# A minibinder against a Hyphomicrobiales response regulator receiver domain

The target is a response regulator receiver domain-containing protein from Hyphomicrobiales, and the sequence shown may be just one domain of it.

Target sequence: MPIAVLVVEDEALVRFDIADYLAENGFEVHEAASADQALKILEAVPEIRLLFTDIDMPGSMDGLKLSAAVRERWPPVRIIVTSGNRIAATADLPPGSLFVAKPYVPADIARSMQGLLTGGAV

Starting binder sequence: PLTRREVRALLRDYLRLRVRFERRIREKAREEGLPPEAVMDPHDRDTYRELEEFKAFIERALAAAA

The predicted pose of the binder on its target:
Amino acid sequence: MPIAVLVVEDEALVRFDIADYLAENGFEVHEAASADQALKILEAVPEIRLLFTDIDMPGSMDGLKLSAAVRERWPPVRIIVTSGNRIAATADLPPGSLFVAKPYVPADIARSMQGLLTGGAV
Amino acid sequence: PLTRREVRALLRDYLRLRVRFERRIREKAREEGLPPEAVMDPHDRDTYRELEEFKAFIERALAAAA
Repeated sequence: MPIAVLVVEDEALVRFDIADYLAENGFEVHEAASADQALKILEAVPEIRLLFTDIDMPGSMDGLKLSAAVRERWPPVRIIVTSGNRIAATADLPPGSLFVAKPYVPADIARSMQGLLTGGAV
Repeated sequence: PLTRREVRALLRDYLRLRVRFERRIREKAREEGLPPEAVMDPHDRDTYRELEEFKAFIERALAAAA
């Protein structure tokens, strides 16, 4: 069975880049353009095992707030956070979250997802 | 028409160039104590325009690959 992941990114081209790569590489990919949409998808799709979210999203709920909500409401879901601003990201990450600086390479994201699911130690 | 893989390759080039440009402008803005739009010289504005044109090309290529 393919691993279900949720990609949260407000820029359509950026979202396409990572989502299309992950789908080509065997993941079941769900996409959201906002934190609010992401929460609705998580409620509807309990099979989701990983969240990949951009914290640079504008609006009332950013990716950090989304990450915190997901950690609280769906503790088994593993979280990867990306940002172009490393300084702002480091202080507020939920425990156990992985941070990836922009620009990222989609293959590295896929590898991180596999590692998070197989052992936690890697 | 370009394949989805070829579109993704172009998109990675665009994103890399955009990040480099945005980082340079952000540094300049910080050094001058001004907002980013205020520190862009004519060369910077040309680069921005070129990046927007590249983005538009990629958007068209993606639509054609669908």

The site is mostly helical. Target residues A12, L13, V14 and F16 form a hydrophobic patch bordered by acidic E11, D17, D20 and E24, with target P103 in a nearby loop. The 66-residue binder meets this surface with two helices. All structures and binding outcomes here are computed predictions, and none comes from an assay.

Each mutant is built on the template, meaning the best design so far, and is compared with it. Changes are always in the binder, and target residues are labelled as such.

## Helix 1 and the acidic border

Per the model, binding after R4Y moves downward. In the template, R4 on helix 1 lies against target F16 and forms a salt bridge with target D20. Tyrosine lacks the charge for that bridge, which may matter in this background, but the mutant cannot be placed reliably enough to tell.

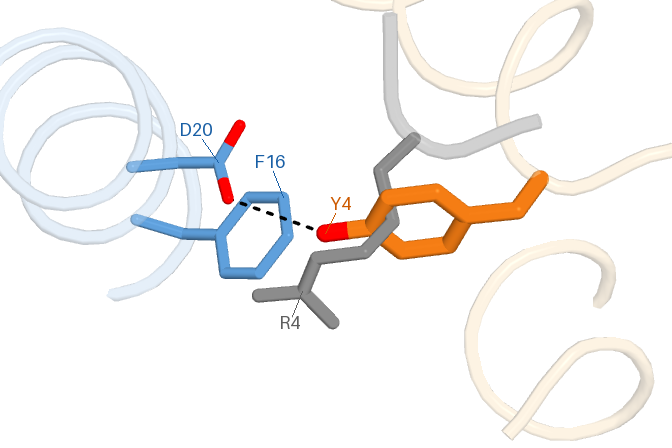
R4Y near target F16 and D20, with the old side chain gray, the new one orange and target residues blue. Each close-up shows one of several predicted models, with close polar atoms joined by dashes; a bond that most other predictions lack is treated as absent in the text.

The mutant combining R5Y, R12I, L15K and R18I probably binds the target worse, according to the prediction. The three arginines pair with target E24, D17 and E11 respectively, while L15 rests on target V14. Removing those bridges and putting a charge at a hydrophobic contact could both hurt. The new binding mode is uncertain, and no single change can be blamed.

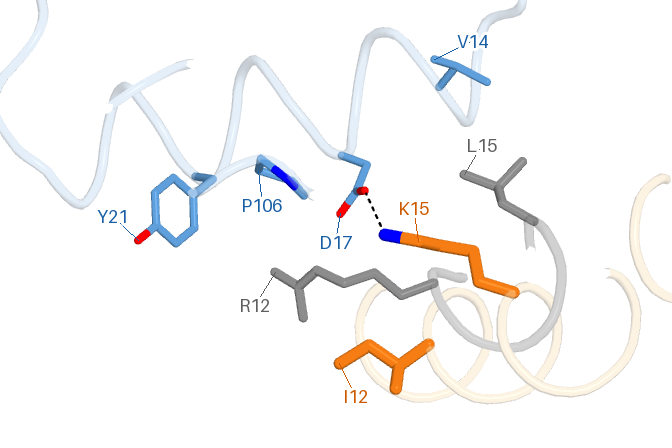
L15K and R12I with target V14, D17, Y21 and P106.

When R5N, V7L, L11H and K55V enter the template together, predicted binding is greatly weakened. Beforehand, R5 pairs with target E24, V7 grazes target F16, L11 touches target L13 and D17, and K55 reaches target L13 from helix 2. Much of the interface is therefore altered at once, and no dependable arrangement emerges to show which change matters.

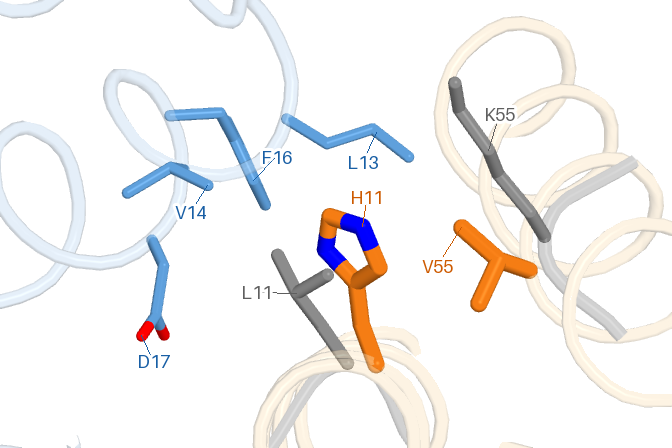
L11H and K55V with target L13, V14, F16 and D17, the mutant overlaid on the earlier design's pose.

## Helix 2 and the rim

With Y48K, the binder's predicted affinity stays about where it was. Neither tyrosine nor lysine at this helix 2 position keeps up a contact with the target, so the added positive charge presumably has no acidic partner within reach. The template is unchanged.

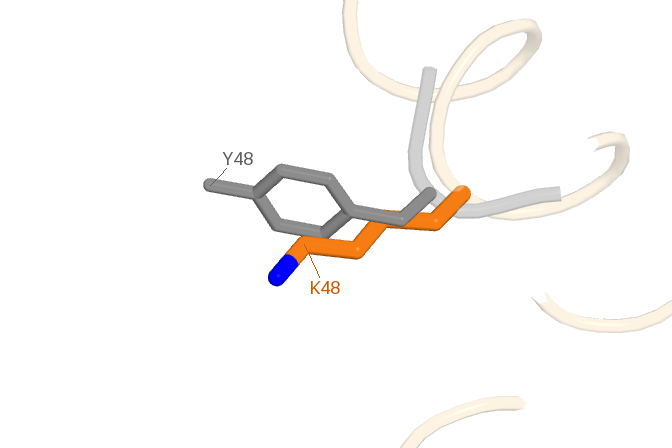
Y48K, with no target residue close enough to draw.

Here V19A keeps modelled binding steady. Valine on helix 1 touches target P103, whereas the shorter alanine does not, and binder R8 also loses its contact with target Y21. Both contacts appear to contribute little. The change is not kept.

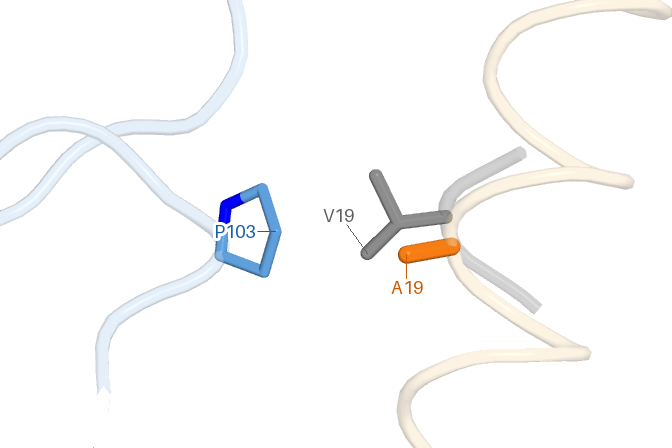
V19A beside target P103.

Per the model, binding after R23A, D41S, I58L and A65L moves neither up nor down. On helix 2, L58 meets target L13 as isoleucine does, and L65 newly reaches target F16. Positions 23 and 41 have little or no contact either way. Elsewhere, R8, L15 and K55 lose their packing against target D17, V14 and L13 respectively, so gains and losses may cancel. The starting design remains the template.

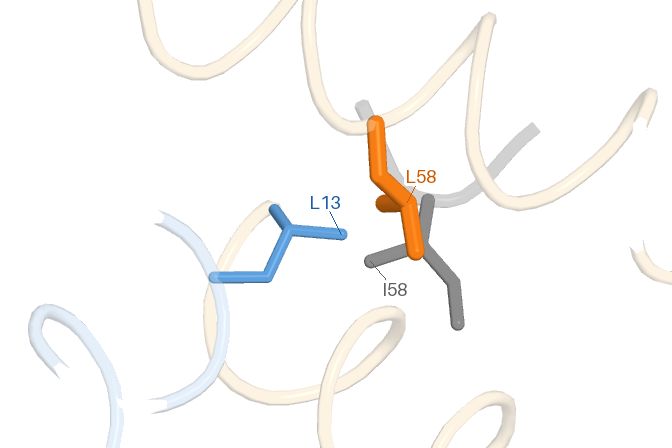
I58L beside target L13.

## Around target F16 and D20

The L11T mutant is predicted to bind the target far better. Leucine at this helix 1 position lies against target L13 and D17, while threonine sits against target L13 and F16. Its neighbours gain contacts too: V7 with target F16, Y14 with target L13, and L15 with target D17. Meanwhile, R5 loses its bridge to target E24, R8 its packing against target D17, and K55 its packing against target L13.

A plausible reading is that the smaller side chain lets helix 1 settle more snugly onto the hydrophobic patch, and also takes a greasy group away from an acid. T11 is carried forward.

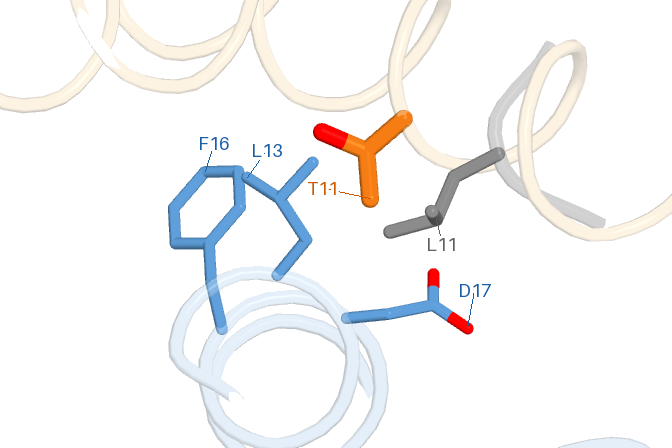
L11T with target L13, F16 and D17.

When V7A is introduced into this new template, computed binding is weakened. Alanine still touches target F16, but its lone methyl group offers the ring less surface than valine does, which may explain the loss. V7 stays.

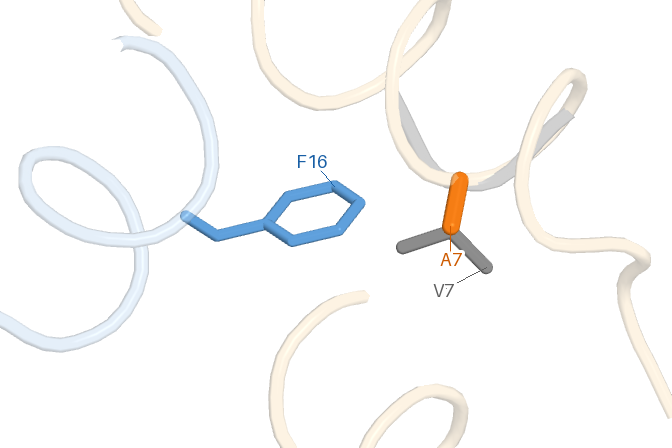
V7A beside target F16.

With R8K, the predicted affinity rises. Lysine preserves the salt bridges to target D20 and E24 and still lies along target F16, giving up only the contact with target Y21. The slimmer side chain may fit more easily, although no new contact explains the gain. K8 joins the template.

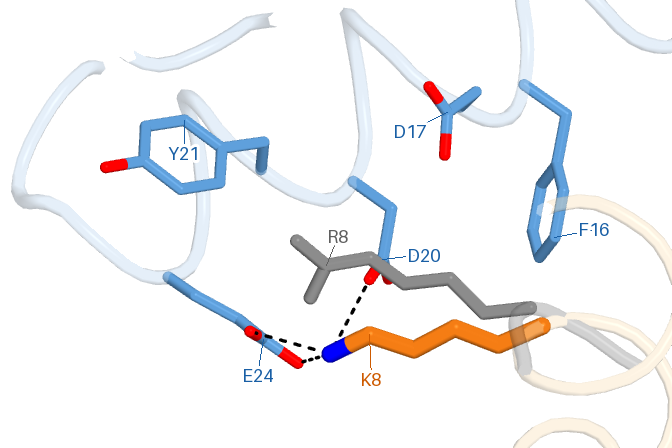
R8K with target F16, D17, D20, Y21 and E24.

Here K8D lowers predicted binding sharply. A short, negative side chain replaces the one that bridges target D20 and E24 and rests on target F16. Aspartate finds no lasting contact, and the binder sits differently on the target. Repulsion from the two acids is a likely cause.

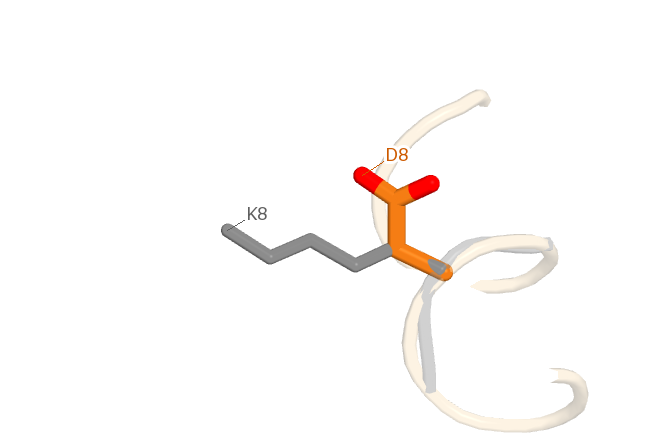
K8D, with the old binder overlaid on the new pose and no target residue near enough to draw.

Per the model, binding after P1S, R4Y, I58L and A66Q moves upward. Y4 stays against target F16 and replaces the salt bridge to target D20 with a hydrogen bond. L58 keeps the contact with target L13, and neither end of the chain engages the target. Elsewhere, L15 gains target V14 and L62 gains target L13, while V7 eases away from target F16.

All four changes are carried forward, though none can be given the credit alone. R4Y by itself is unfavorable in the starting design, so its effect seems to depend on the surrounding sequence.

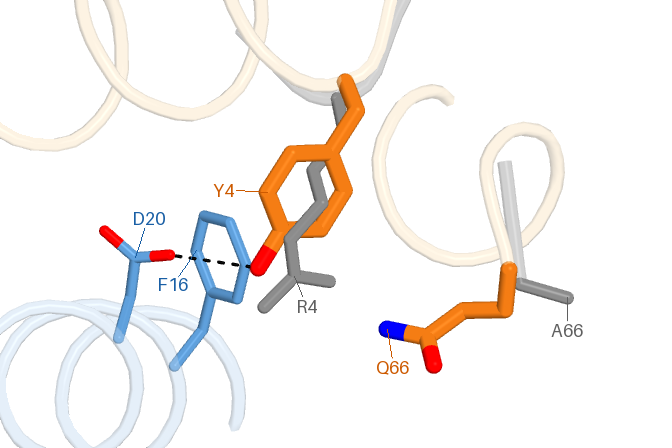
R4Y and A66Q, with target F16 and D20.

## The hydrophobic patch and its flanks

The L15H mutant is expected to bind the target far worse. Leucine on helix 1 lies against target V14 and D17. Histidine leaves target V14, touches target P106, and hydrogen bonds to target D17 and the backbone of target Y104. Binder E22 also reaches target P103, while Y4 loses its hydrogen bond to target D20. The new polar contacts may fail to repay the lost hydrophobic packing and the cost of stripping water from histidine.

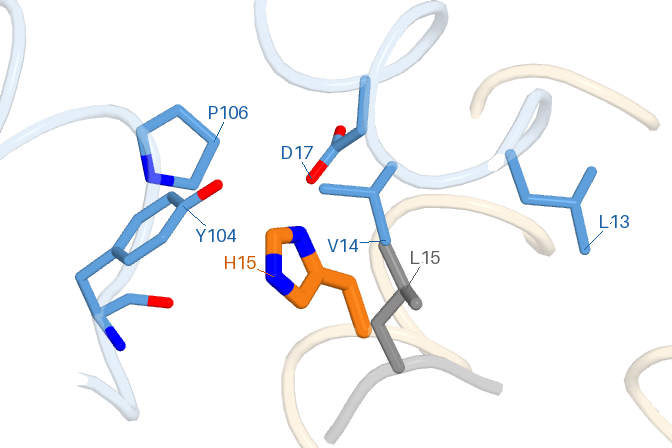
L15H with target L13, V14, D17, Y104 and P106.

When V7A, K8H, R18E and E59D are introduced, modelled binding is severely weakened. The binder shifts, and none of the four positions holds a contact. K8 no longer bridges target D20 and E24, the R18 bridge to target E11 is gone, and so is the E59 contact with target L13. A less positive binder plausibly suits this acidic site poorly, but the individual effects cannot be separated.

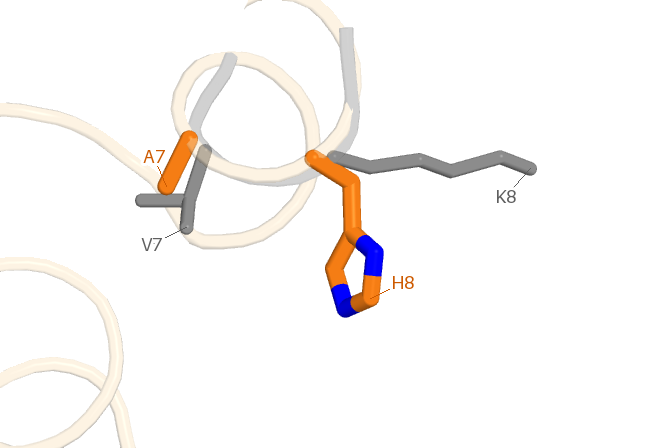
K8H and V7A, with the old binder overlaid on the new pose and no target residue near enough to draw.

With K8R, L34Q, L58I and L62A, the predicted affinity falls steeply, and the binder's placement becomes uncertain. In the template, L62 on helix 2 spans target A12, L13 and F16, which alanine could hardly do. That makes L62A a suspect, but K8R also undoes an earlier gain and L58I alters a contact with target L13. L34 lies in a loop that does not engage the target.

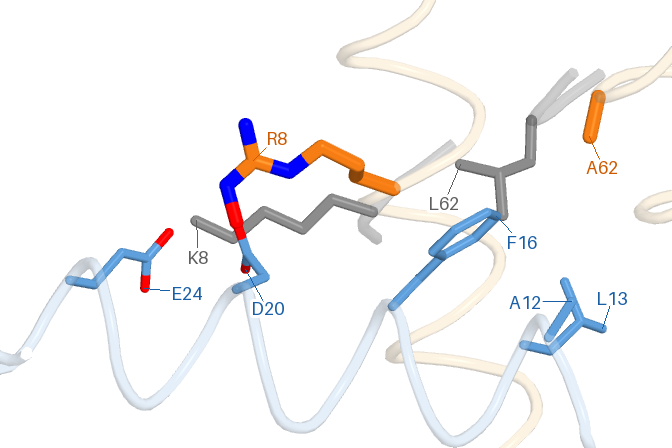
K8R and L62A with target A12, L13, F16, D20 and E24.

## Along the length of helix 1

Here E32Q keeps computed binding steady. The position is at the far end of helix 1, where neither glutamate nor glutamine makes a stable contact with the target. Removing a negative charge outside the interface seems to achieve little, and the template keeps E32.

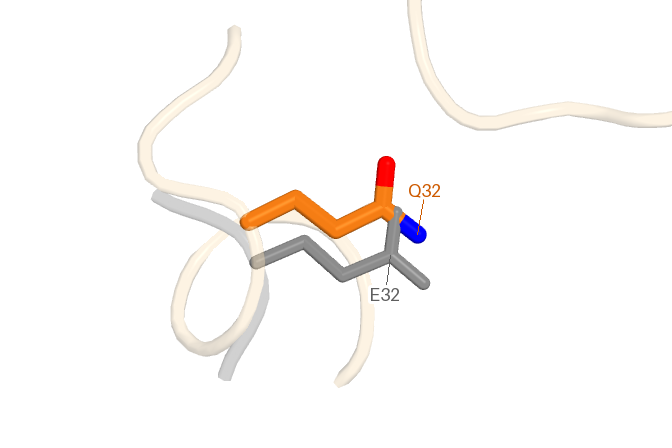
E32Q, with no target residue close enough to draw.

Per the model, binding after Y4R hardly moves in either direction. Arginine lies against target F16 as tyrosine does and restores the salt bridge to target D20, while L62 loses its contact with target L13. Either residue serves in this background, which suggests that tyrosine alone does not account for the gain it arrived with. Y4 stays.

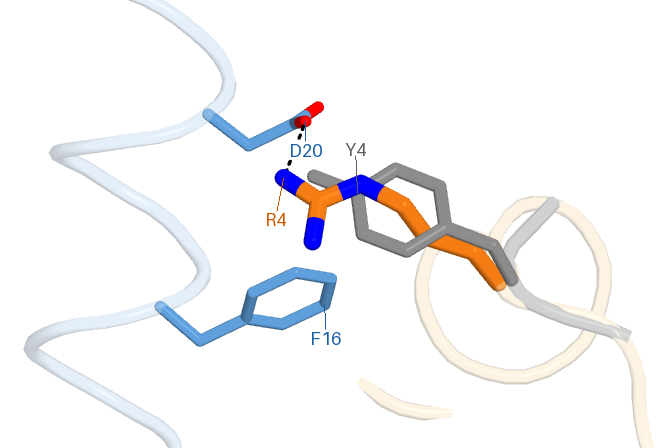
Y4R with target F16 and D20.

The mutant carrying R12Q, L15P, V19L and R23V is predicted to bind far worse. The binder adopts another orientation, losing the R12 bridge to target D17, the L15 contacts with target V14 and D17, and the contacts of V19 and, faintly, R23 with target P103. Proline in the middle of helix 1 could well distort it, though this mutant does not isolate that effect.

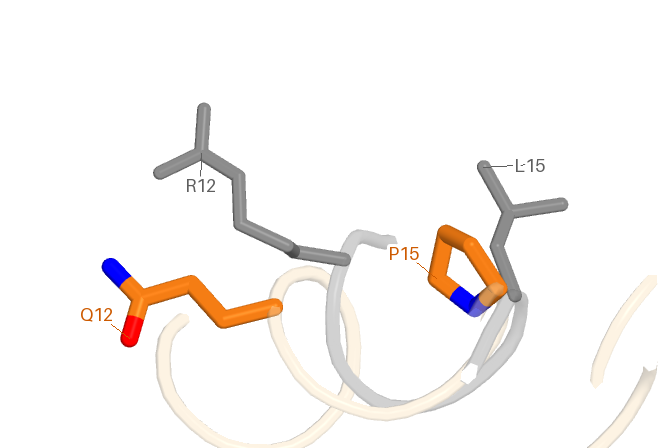
L15P and R12Q, with the old binder overlaid on the new pose and no target residue near enough to draw.

When Y4R, V19A, R23A and H43E are introduced, predicted binding is left essentially unchanged. R4 again pairs with target D20, and this time A19 still reaches target P103. A23 gives up only a glancing touch on that proline, and position 43 has no lasting contact before or after. This agrees with the tolerance seen for Y4R and V19A singly. None of these changes is kept.

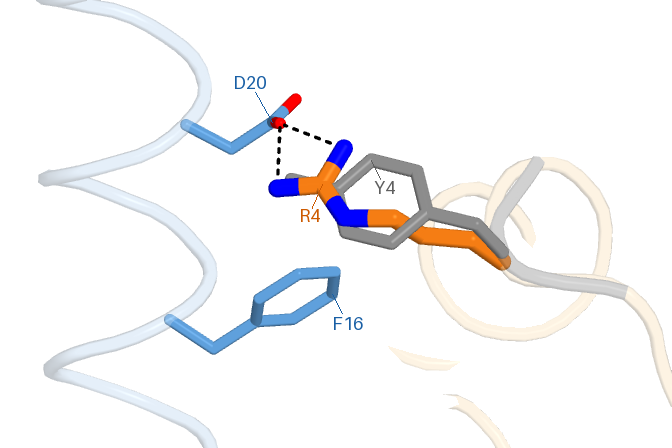
Y4R beside target F16 and D20.

With Y4R, K8R, T11L and K55R, the modelled affinity falls a long way. R4 and R8 both form salt bridges, and R55 only brushes target L13. R5 regains its bridge to target E24, and R12 touches target P106. However, L11 trades target F16 for target D17, R4 leaves target F16, Y14 leaves target L13, and L15 leaves target D17. This largely reverses the rearrangement seen with L11T, pointing to position 11 without isolating it. The additional salt bridges apparently do not compensate.

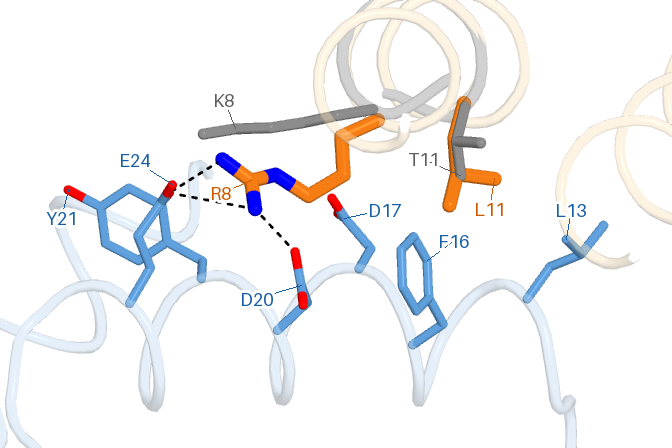
K8R and T11L with target L13, F16, D17, D20, Y21 and E24, the old binder overlaid on the new pose.

## The whole interface

The best design carries P1S, R4Y, R8K, L11T, I58L and A66Q. It is predicted to bind far better than the starting design, and its interface is modelled with confidence.

Final binder sequence: SLTYREVKALTRDYLRLRVRFERRIREKAREEGLPPEAVMDPHDRDTYRELEEFKAFLERALAAAQ

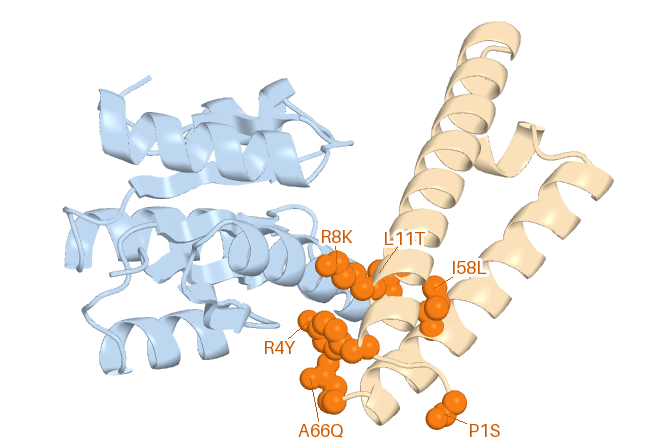
The final complex, with the target pale blue, the binder pale orange and side chains that differ from the start as orange spheres.

The predictions favor a close fit over target L13, V14 and F16. On helix 1, that means the small threonine in preference to leucine at position 11, leucine at 15, and valine over alanine at 7, with Y14 also resting on target L13. Helix 2 completes the cover, with L58 and E59 against target L13 and the large hydrophobic L62 across target A12, L13 and F16.

Around that patch, they favor positive side chains placed next to particular acids: lysine at 8 for target D20 and E24, R12 for target D17, and R18 for target E11. The evidence for R12, R18 and L62 is weaker, since they are changed only in groups. In the final background, position 4 accepts tyrosine or arginine, each of which can lie on target F16 and reach target D20. Positions 19 and 23 tolerate alanine, and charge changes outside the interface make little difference.

The predictions argue against an acid at position 8, a return to bulk at 11, and histidine at 15, where lysine and proline are also suspect. Extra hydrogen bonds or salt bridges appear to be a poor trade when they come at the expense of the fit over the hydrophobic patch.